# Editing a minibinder against a ubiquitin-like domain-containing protein

The target was a ubiquitin-like domain-containing protein.

Target sequence: MFEEDEFDEDLEDVAEKTPSISAKTPIPPPVVKGKKINLFFMSTIGPGEKKEKLGINTGNRVGDIKTTVGNLFGLNSPDFHLSYGGVTMDEANPLQDYDVGDGDTVLLIPASTAG

Starting minibinder: SNSSKYEEELLSRYINILADIVDDIFEENGGKPDISYETARRTAYRRLREKGVPPESLEKQFIVIFPLDRANYAAAAQ

Predicted starting complex, target first:
């Protein structure tokens, strides 16, 4: 019945069938190319009007970016998360996975006080 | 706010110059610098000054505008 769903089968190059497969191989991690954009970071923790602008390579992992952002806001990385468009970003993913654009605003939100 | 539109535009211009320098460093080294991360940052510092951009105004950006994974760089020299 779902012959239309099999429409995606062998007609395409095998290299693009399941991009997540590449993430599980023991190959050295590839250099993740990103673009360089300007983002605003706004804290919802403490005085709410604090905003900082950073130039960021979107190929960097969210977790690595958090360290620098935390230093700007006087926060330790475990105490907050980054959120874009209502979605809390996973620290293991590159920023570019979240479709952030130049001039956008990313929020710092409190991590649950599991400290 | 004290931050004027002009100052924000100047910062963005400086950030874009730094971004171009980082791209140049990687392109000059075959897409991956044949130097350590620290040397790449020092090179970028020098090139910013050569272009009339005070590097100290971009200290926050230096960390996150570079690719941060060490796989992007040569091992530190012996």
């Amino acid at each position: 019945m779902f012959e239309e769903d099999e429409f995606d089968e062998d007609l395409e190059d095998v290299a693009e069938k399941t991009p997540s497969i590449s993430a599980k191989t023991p190959i050295p991690p590839p250099v993740v190319k990103g673009k360089k954009i300007n983002l605003f970071f706004m804290s919802t923790i403490g005085p709410g009007e604090k905003k900082e602008k950073l130039g960021i390579n979107t190929g960097n992992r969210v977790g690595d970016i958090k360290t620098t952002v935390g230093n700007l806001f006087g926060l330790n990385s475990p105490d907050f998360h980054l959120s874009y468009g209502g979605v809390t970003m996973d620290e293991a993913n590159p920023l570019q996975d979240y479709d952030v654009g130049d001039g956008d605003t990313v929020l710092l939100i409190p991590a649950s006080t599991a400290g | 706010s004290n931050s004027s539109k002009y100052e924000e535009e100047l910062l963005s211009r400086y950030i874009n110059i730094l971004a171009d320098i980082v791209d140049d460093i990687f392109e000059e080294n075959g897409g991956k610098p044949d130097i350590s991360y620290e040397t790449a940052r020092r090179t970028a510092y020098r090139r910013l000054r050569e272009k009339g951009v005070p590097p100290e105004s971009l200290e926050k950006q230096f960390i996150v505008i570079f690719p941060l994974d060490r796989a992007n760089y040569a091992a530190a020299a012996q």

All structures and binding effects here were predicted from modelled interfaces, not measured.

## Round 1

The binder edits V64->Y, P67->Q and L68->Y, all in helix 3, were computed to be strongly unfavorable. V64 had rested on the target's I56 and T68, and L68 on its N60 and D64, while P67 made only glancing contact. The variant could not be placed reliably, so crowding by two tyrosine rings was only a plausible explanation.

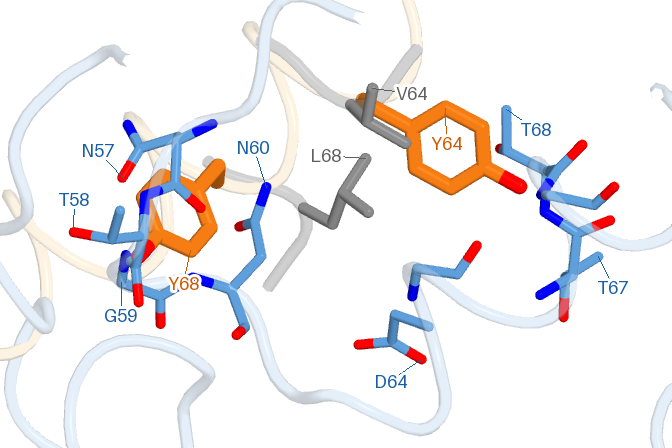
V64->Y and L68->Y, overlaid on the parent's pose near target N60, D64 and T68, with old side chains gray, new ones orange and target residues blue. Only one of the repeated predictions is pictured each time, with dashes for its possible hydrogen bonds; only those that persist from model to model count as bonds in the text.

## Round 2

In helix 1, A19->T with V22->A was also computed to be highly unfavorable. Both original residues had leaned on target K36. Branching one and shortening the other may have spoiled the fit against that lysine's hydrocarbon stem, although no dependable complex emerged to check.

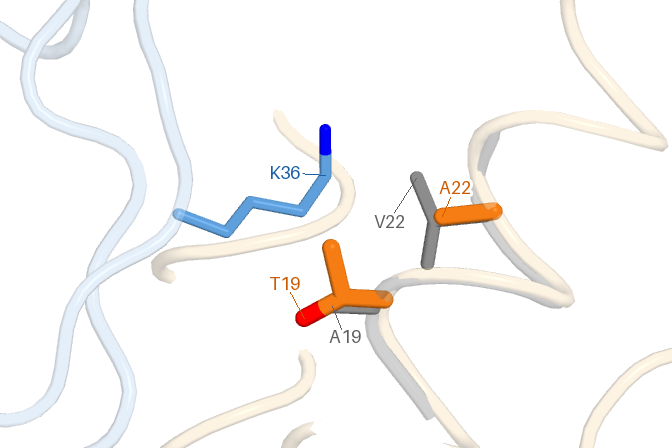
A19->T and V22->A beside target K36, superposed on the parent's pose.

## Round 3

S12->A, V22->Q and I65->L together gave a large unfavorable change in predicted binding. Alanine lacked the hydroxyl through which S12 had bonded to target K53, and the other edits altered two binder residues lying against target K36. With the binding mode uncertain, no single edit could be blamed.

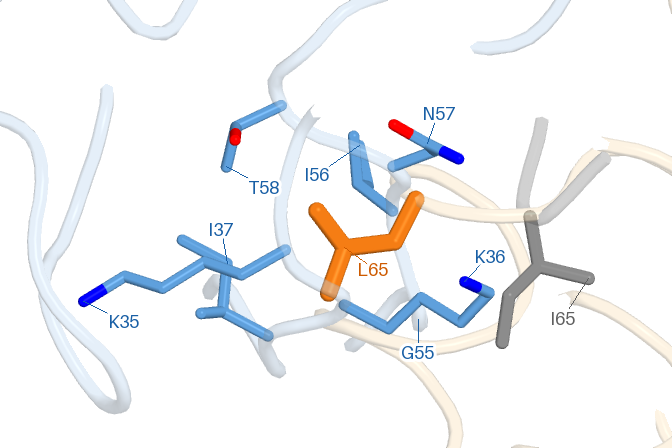
I65->L on the parent's pose, near target K36, G55 and I56.

## Round 4

Two histidines, S12->H and Q61->H, were computed to be very unfavorable. Binder S12 had hydrogen-bonded to target K53, and Q61 to that lysine's backbone. The rigid rings perhaps could not reproduce those geometries, but the variant had no trustworthy placement.

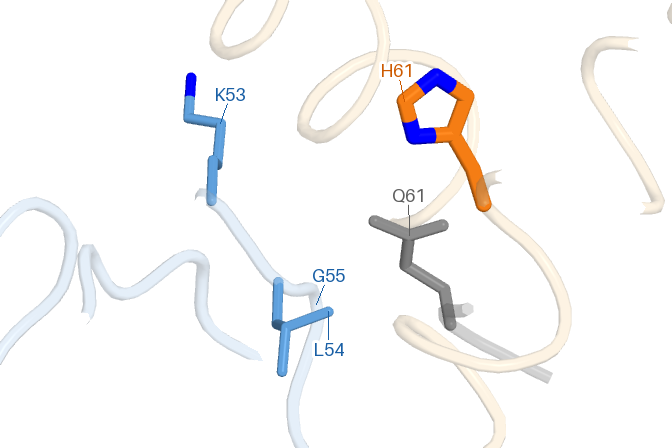
Q61->H overlaid on the parent's pose, beside target K53, L54 and G55.

## Round 5

For K60->R, Q61->H and N72->S, the prediction was again strongly unfavorable. Binder K60 had formed a salt bridge with target E52, and N72 had touched target V31. Arginine kept the charge, and the recurrence of H61 cast some suspicion on losing the glutamine, but the complex was too uncertain to settle it.

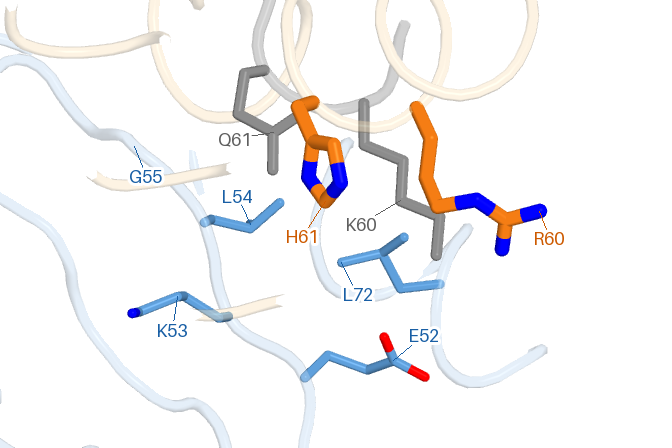
K60->R and Q61->H on the parent's pose, near target E52, K53, L54 and L72.

## Round 6

Pairing A19->K with I65->F was computed to be markedly unfavorable. Both binder positions had contacted target K36, and I65 also lay over target G55. Charge repulsion and excess bulk against the strand were reasonable suspects, though no convincing bound arrangement was found.

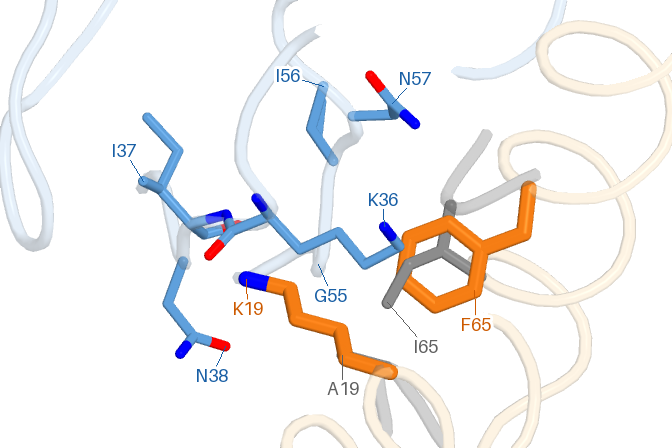
I65->F and A19->K superposed on the parent's pose, around target K36, N38 and G55.

## Round 7

E8->V, Q61->W and N72->I came out as highly unfavorable in the computation. Binder E8 had only grazed target F40 and K53, whereas Q61 had both bonded to the target backbone and rested on its L54. Tryptophan may have been too large there, but the variant's position remained unresolved.

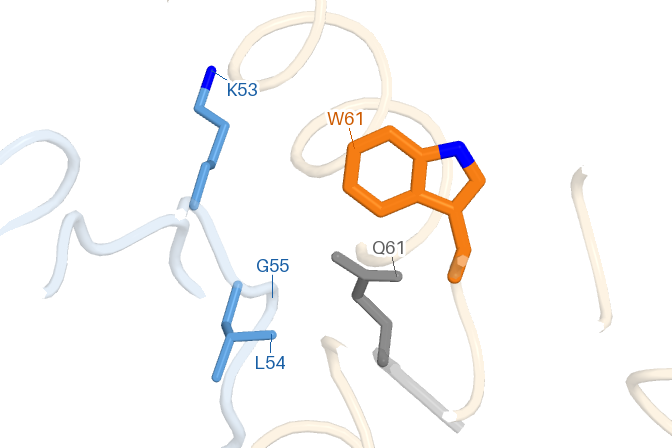
Q61->W laid onto the parent's pose, next to target K53, L54 and G55.

## Round 8

The computed effect of A19->D with V64->Y was very unfavorable, leaving the starting design as the parent sequence. Aspartate could in principle have paired with target K36, but no reliable complex showed it. As in round 1, tyrosine may have overfilled the space valine occupied against target I56 and T68.

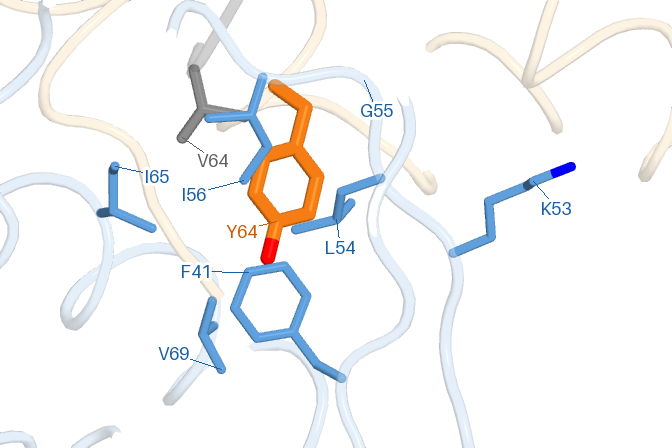
V64->Y on the parent's pose, among target L54, I56, I65 and V69.

## Round 9

S12->D, I65->T and P67->E were computed to be strongly favorable, and this variant became the parent sequence. Where serine had offered a hydrogen bond to target K53, D12 formed a salt bridge with it and also bonded to target N38. Binder E67 reached target T68, while T65 merely brushed target G55.

The binder also shifted. Its V64 gained target L54 but lost backbone hydrogen bonds to target N57 and N60, its L68 gained target I65, and its V22 left target K36. An acid facing a lysine-rich surface made chemical sense, but the gain belonged to the edits as a set.

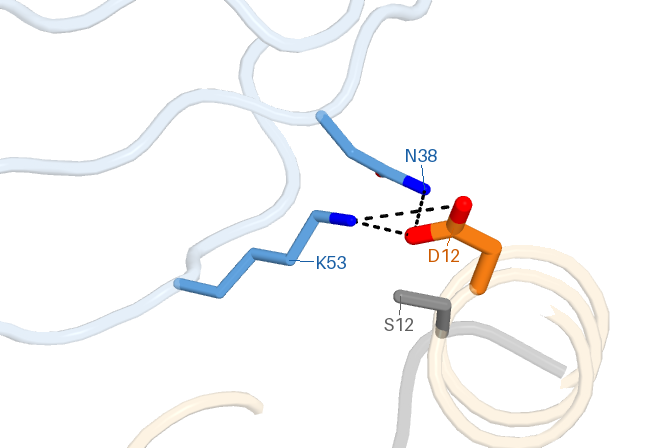
S12->D with target N38 and K53.

## Round 10

Against the new parent sequence, V64->G with E67->V was computed to be strongly unfavorable. Both positions fell back to marginal contact with target T68, and glycine gave up target L54. The binder moved, breaking the hydrogen bonds from its D12 to target N38 and its N72 to target N60. Glycine may also have loosened helix 3.

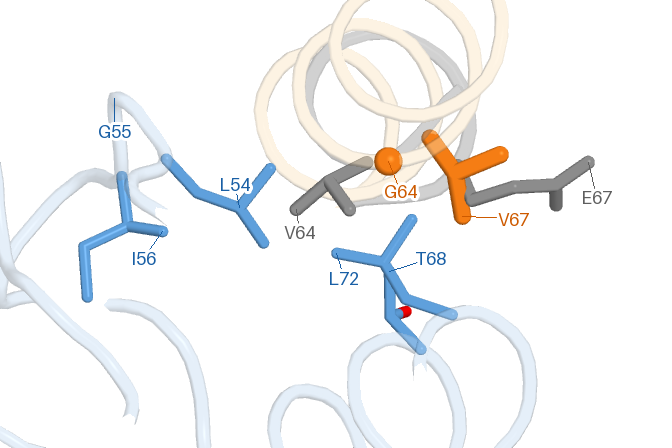
V64->G and E67->V near target L54, I56 and T68.

## Round 11

I15->S, Q61->Y and V64->L produced a large unfavorable shift in computed binding. Binder I15 had lain across target N38 and K53, and Q61 and V64 both met target L54. The edits removed nonpolar surface from one helix and added bulk to the other. Either could have mattered, as the variant could not be positioned with confidence.

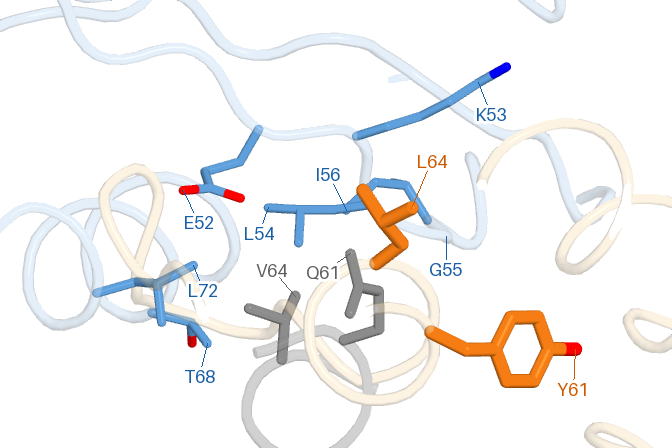
V64->L and Q61->Y overlaid on the parent's pose, near target K53, L54 and T68.

## Round 12

D12->V and D20->I were computed to be unfavorable, though less severely. V12 still touched target N38 and K53, but without the hydrogen bond or salt bridge. Binder D20 had paired with target K36, and isoleucine found no lasting partner. Nonpolar contact apparently did not make up for the lost charge pairs.

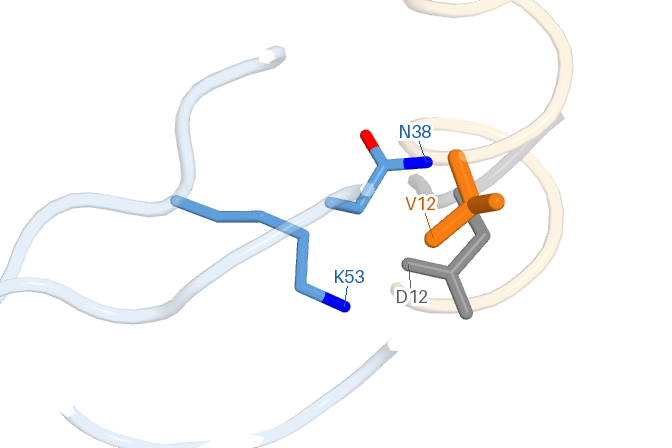
D12->V against target N38 and K53.

## Round 13

The reversion T65->I, together with N72->Q, was computed to be favorable, and both edits entered the parent sequence. Binder I65 settled back onto target G55, while Q72 lost asparagine's hydrogen bond to target N60 and only skimmed that region. Restored packing seemed the likelier source of the gain, hinting that threonine had been a passenger in round 9.

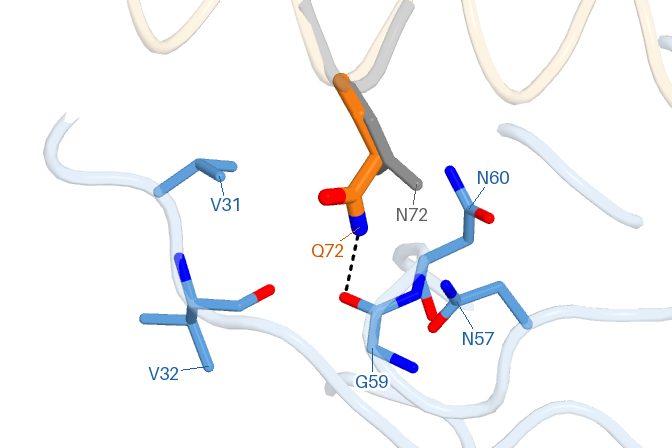
N72->Q near target N57, G59 and N60, with the old binder laid onto the new pose.

## Round 14

L10->Y with L68->M was computed to be roughly neutral and was not kept. Binder position 10 stayed out of the interface. M68 retained target N60 and I65, exchanging target D64 and T68 for I56. The binder shifted, adding contacts with target L72 and V32 but losing its D20 salt bridge to target K36, so gains and losses may have cancelled.

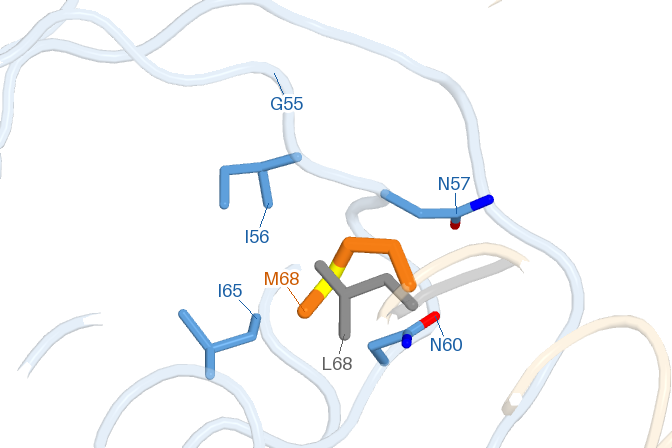
L68->M near target I56, N60 and I65, with the old binder superposed on the new pose.

## Round 15

The prediction for R13->D and Q72->P was highly unfavorable. The contacts did little to explain it, since binder position 13 had no steady partner and position 72 was marginal before and after. Proline may have distorted helix 3, or the charge reversal may have disturbed the binder itself.

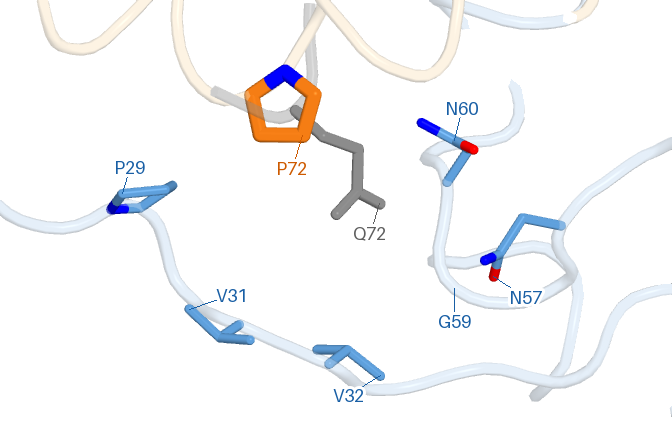
Q72->P near target V31, N57 and N60.

## Round 16

E8->T, V53->T and A76->P were likewise computed to be very unfavorable. None of these binder positions had made substantial contact, yet the binder's L11 and I15 came away from target K53, and its I65 from target G55. The damage therefore looked indirect, possibly from another proline in helix 3.

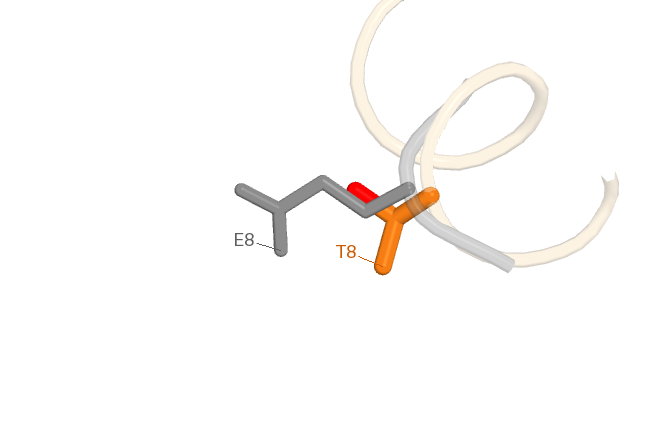
E8->T with the old binder laid onto the new pose and no target residue close enough to draw.

## Round 17

E27->D, A71->H and Q72->F left computed binding about unchanged, and the parent sequence stood. In a shifted pose, binder H71 met target D64 and F72 spread over target V31, V32 and K33, while position 27 stayed unengaged. The contacts did not reveal why this extra packing brought no benefit.

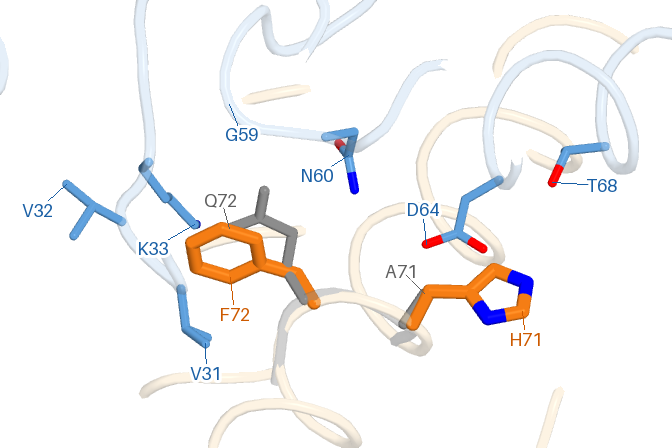
Q72->F and A71->H near target V31, V32, K33 and D64, with the old binder overlaid on the new pose.

## Round 18

A19->M with Q72->L was computed to be favorable, and both were carried forward. Methionine kept alanine's contact with target K36 and extended to target G55, which binder I65 relinquished. Binder L72 nestled against target V31, N57 and N60, where glutamine had been loosely engaged. Binder A71 and Y73 also gained target D64 and V31, respectively. Better nonpolar coverage probably helped, though neither edit was tested alone.

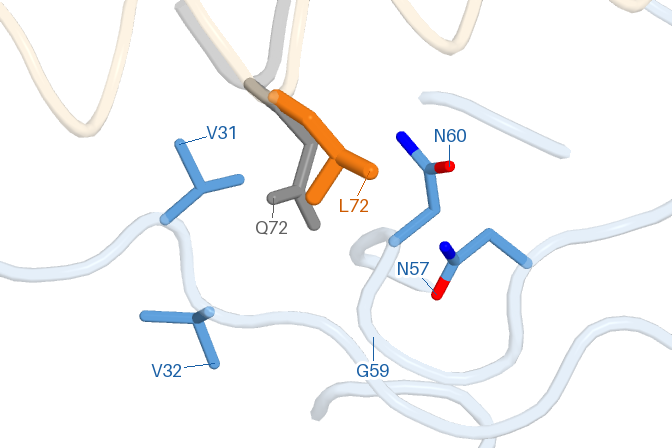
Q72->L among target V31, N57 and N60.

## The best design and what the target wanted

The round 18 variant was the best overall, computed to be far more favorable than the start. It carried S12->D, A19->M, P67->E and N72->L.

Final sequence: SNSSKYEEELLDRYINILMDIVDDIFEENGGKPDISYETARRTAYRRLREKGVPPESLEKQFIVIFELDRALYAAAAQ

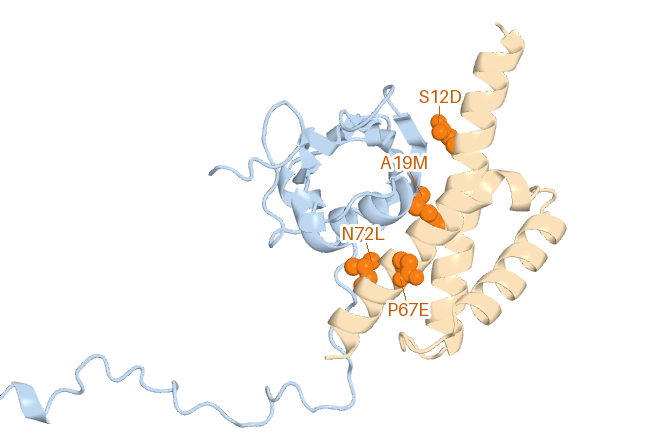
The final complex, with the target pale blue, the binder pale orange and side chains that differ from the start as orange spheres.

Along helix 1, the predictions favored acids facing the target's lysines. In the final model, binder E8 and D12 paired with target K53, D20 and D23 with target K36, and E27 with target K33. Between them, the binder's nonpolar L11, I15 and M19 covered the lysines and adjoining strand surface, and its N16 bonded to target N38.

Along helix 3, they favored keeping K60 opposite target E52, Q61 at the backbone of target K53, and a compact V64 against target L54 and T68. Aliphatic side chains suited binder positions 65, 68 and 72, the last two flanking target N60, and glutamate at 67 fitted against target T68.

The predictions disfavored variants with glycine or larger side chains at binder position 64, rings at 61, polar or charged residues at 19, nonpolar replacements for D12 and D20, or new prolines late in helix 3. Every round combined edits, so these preferences for individual positions remained inferences.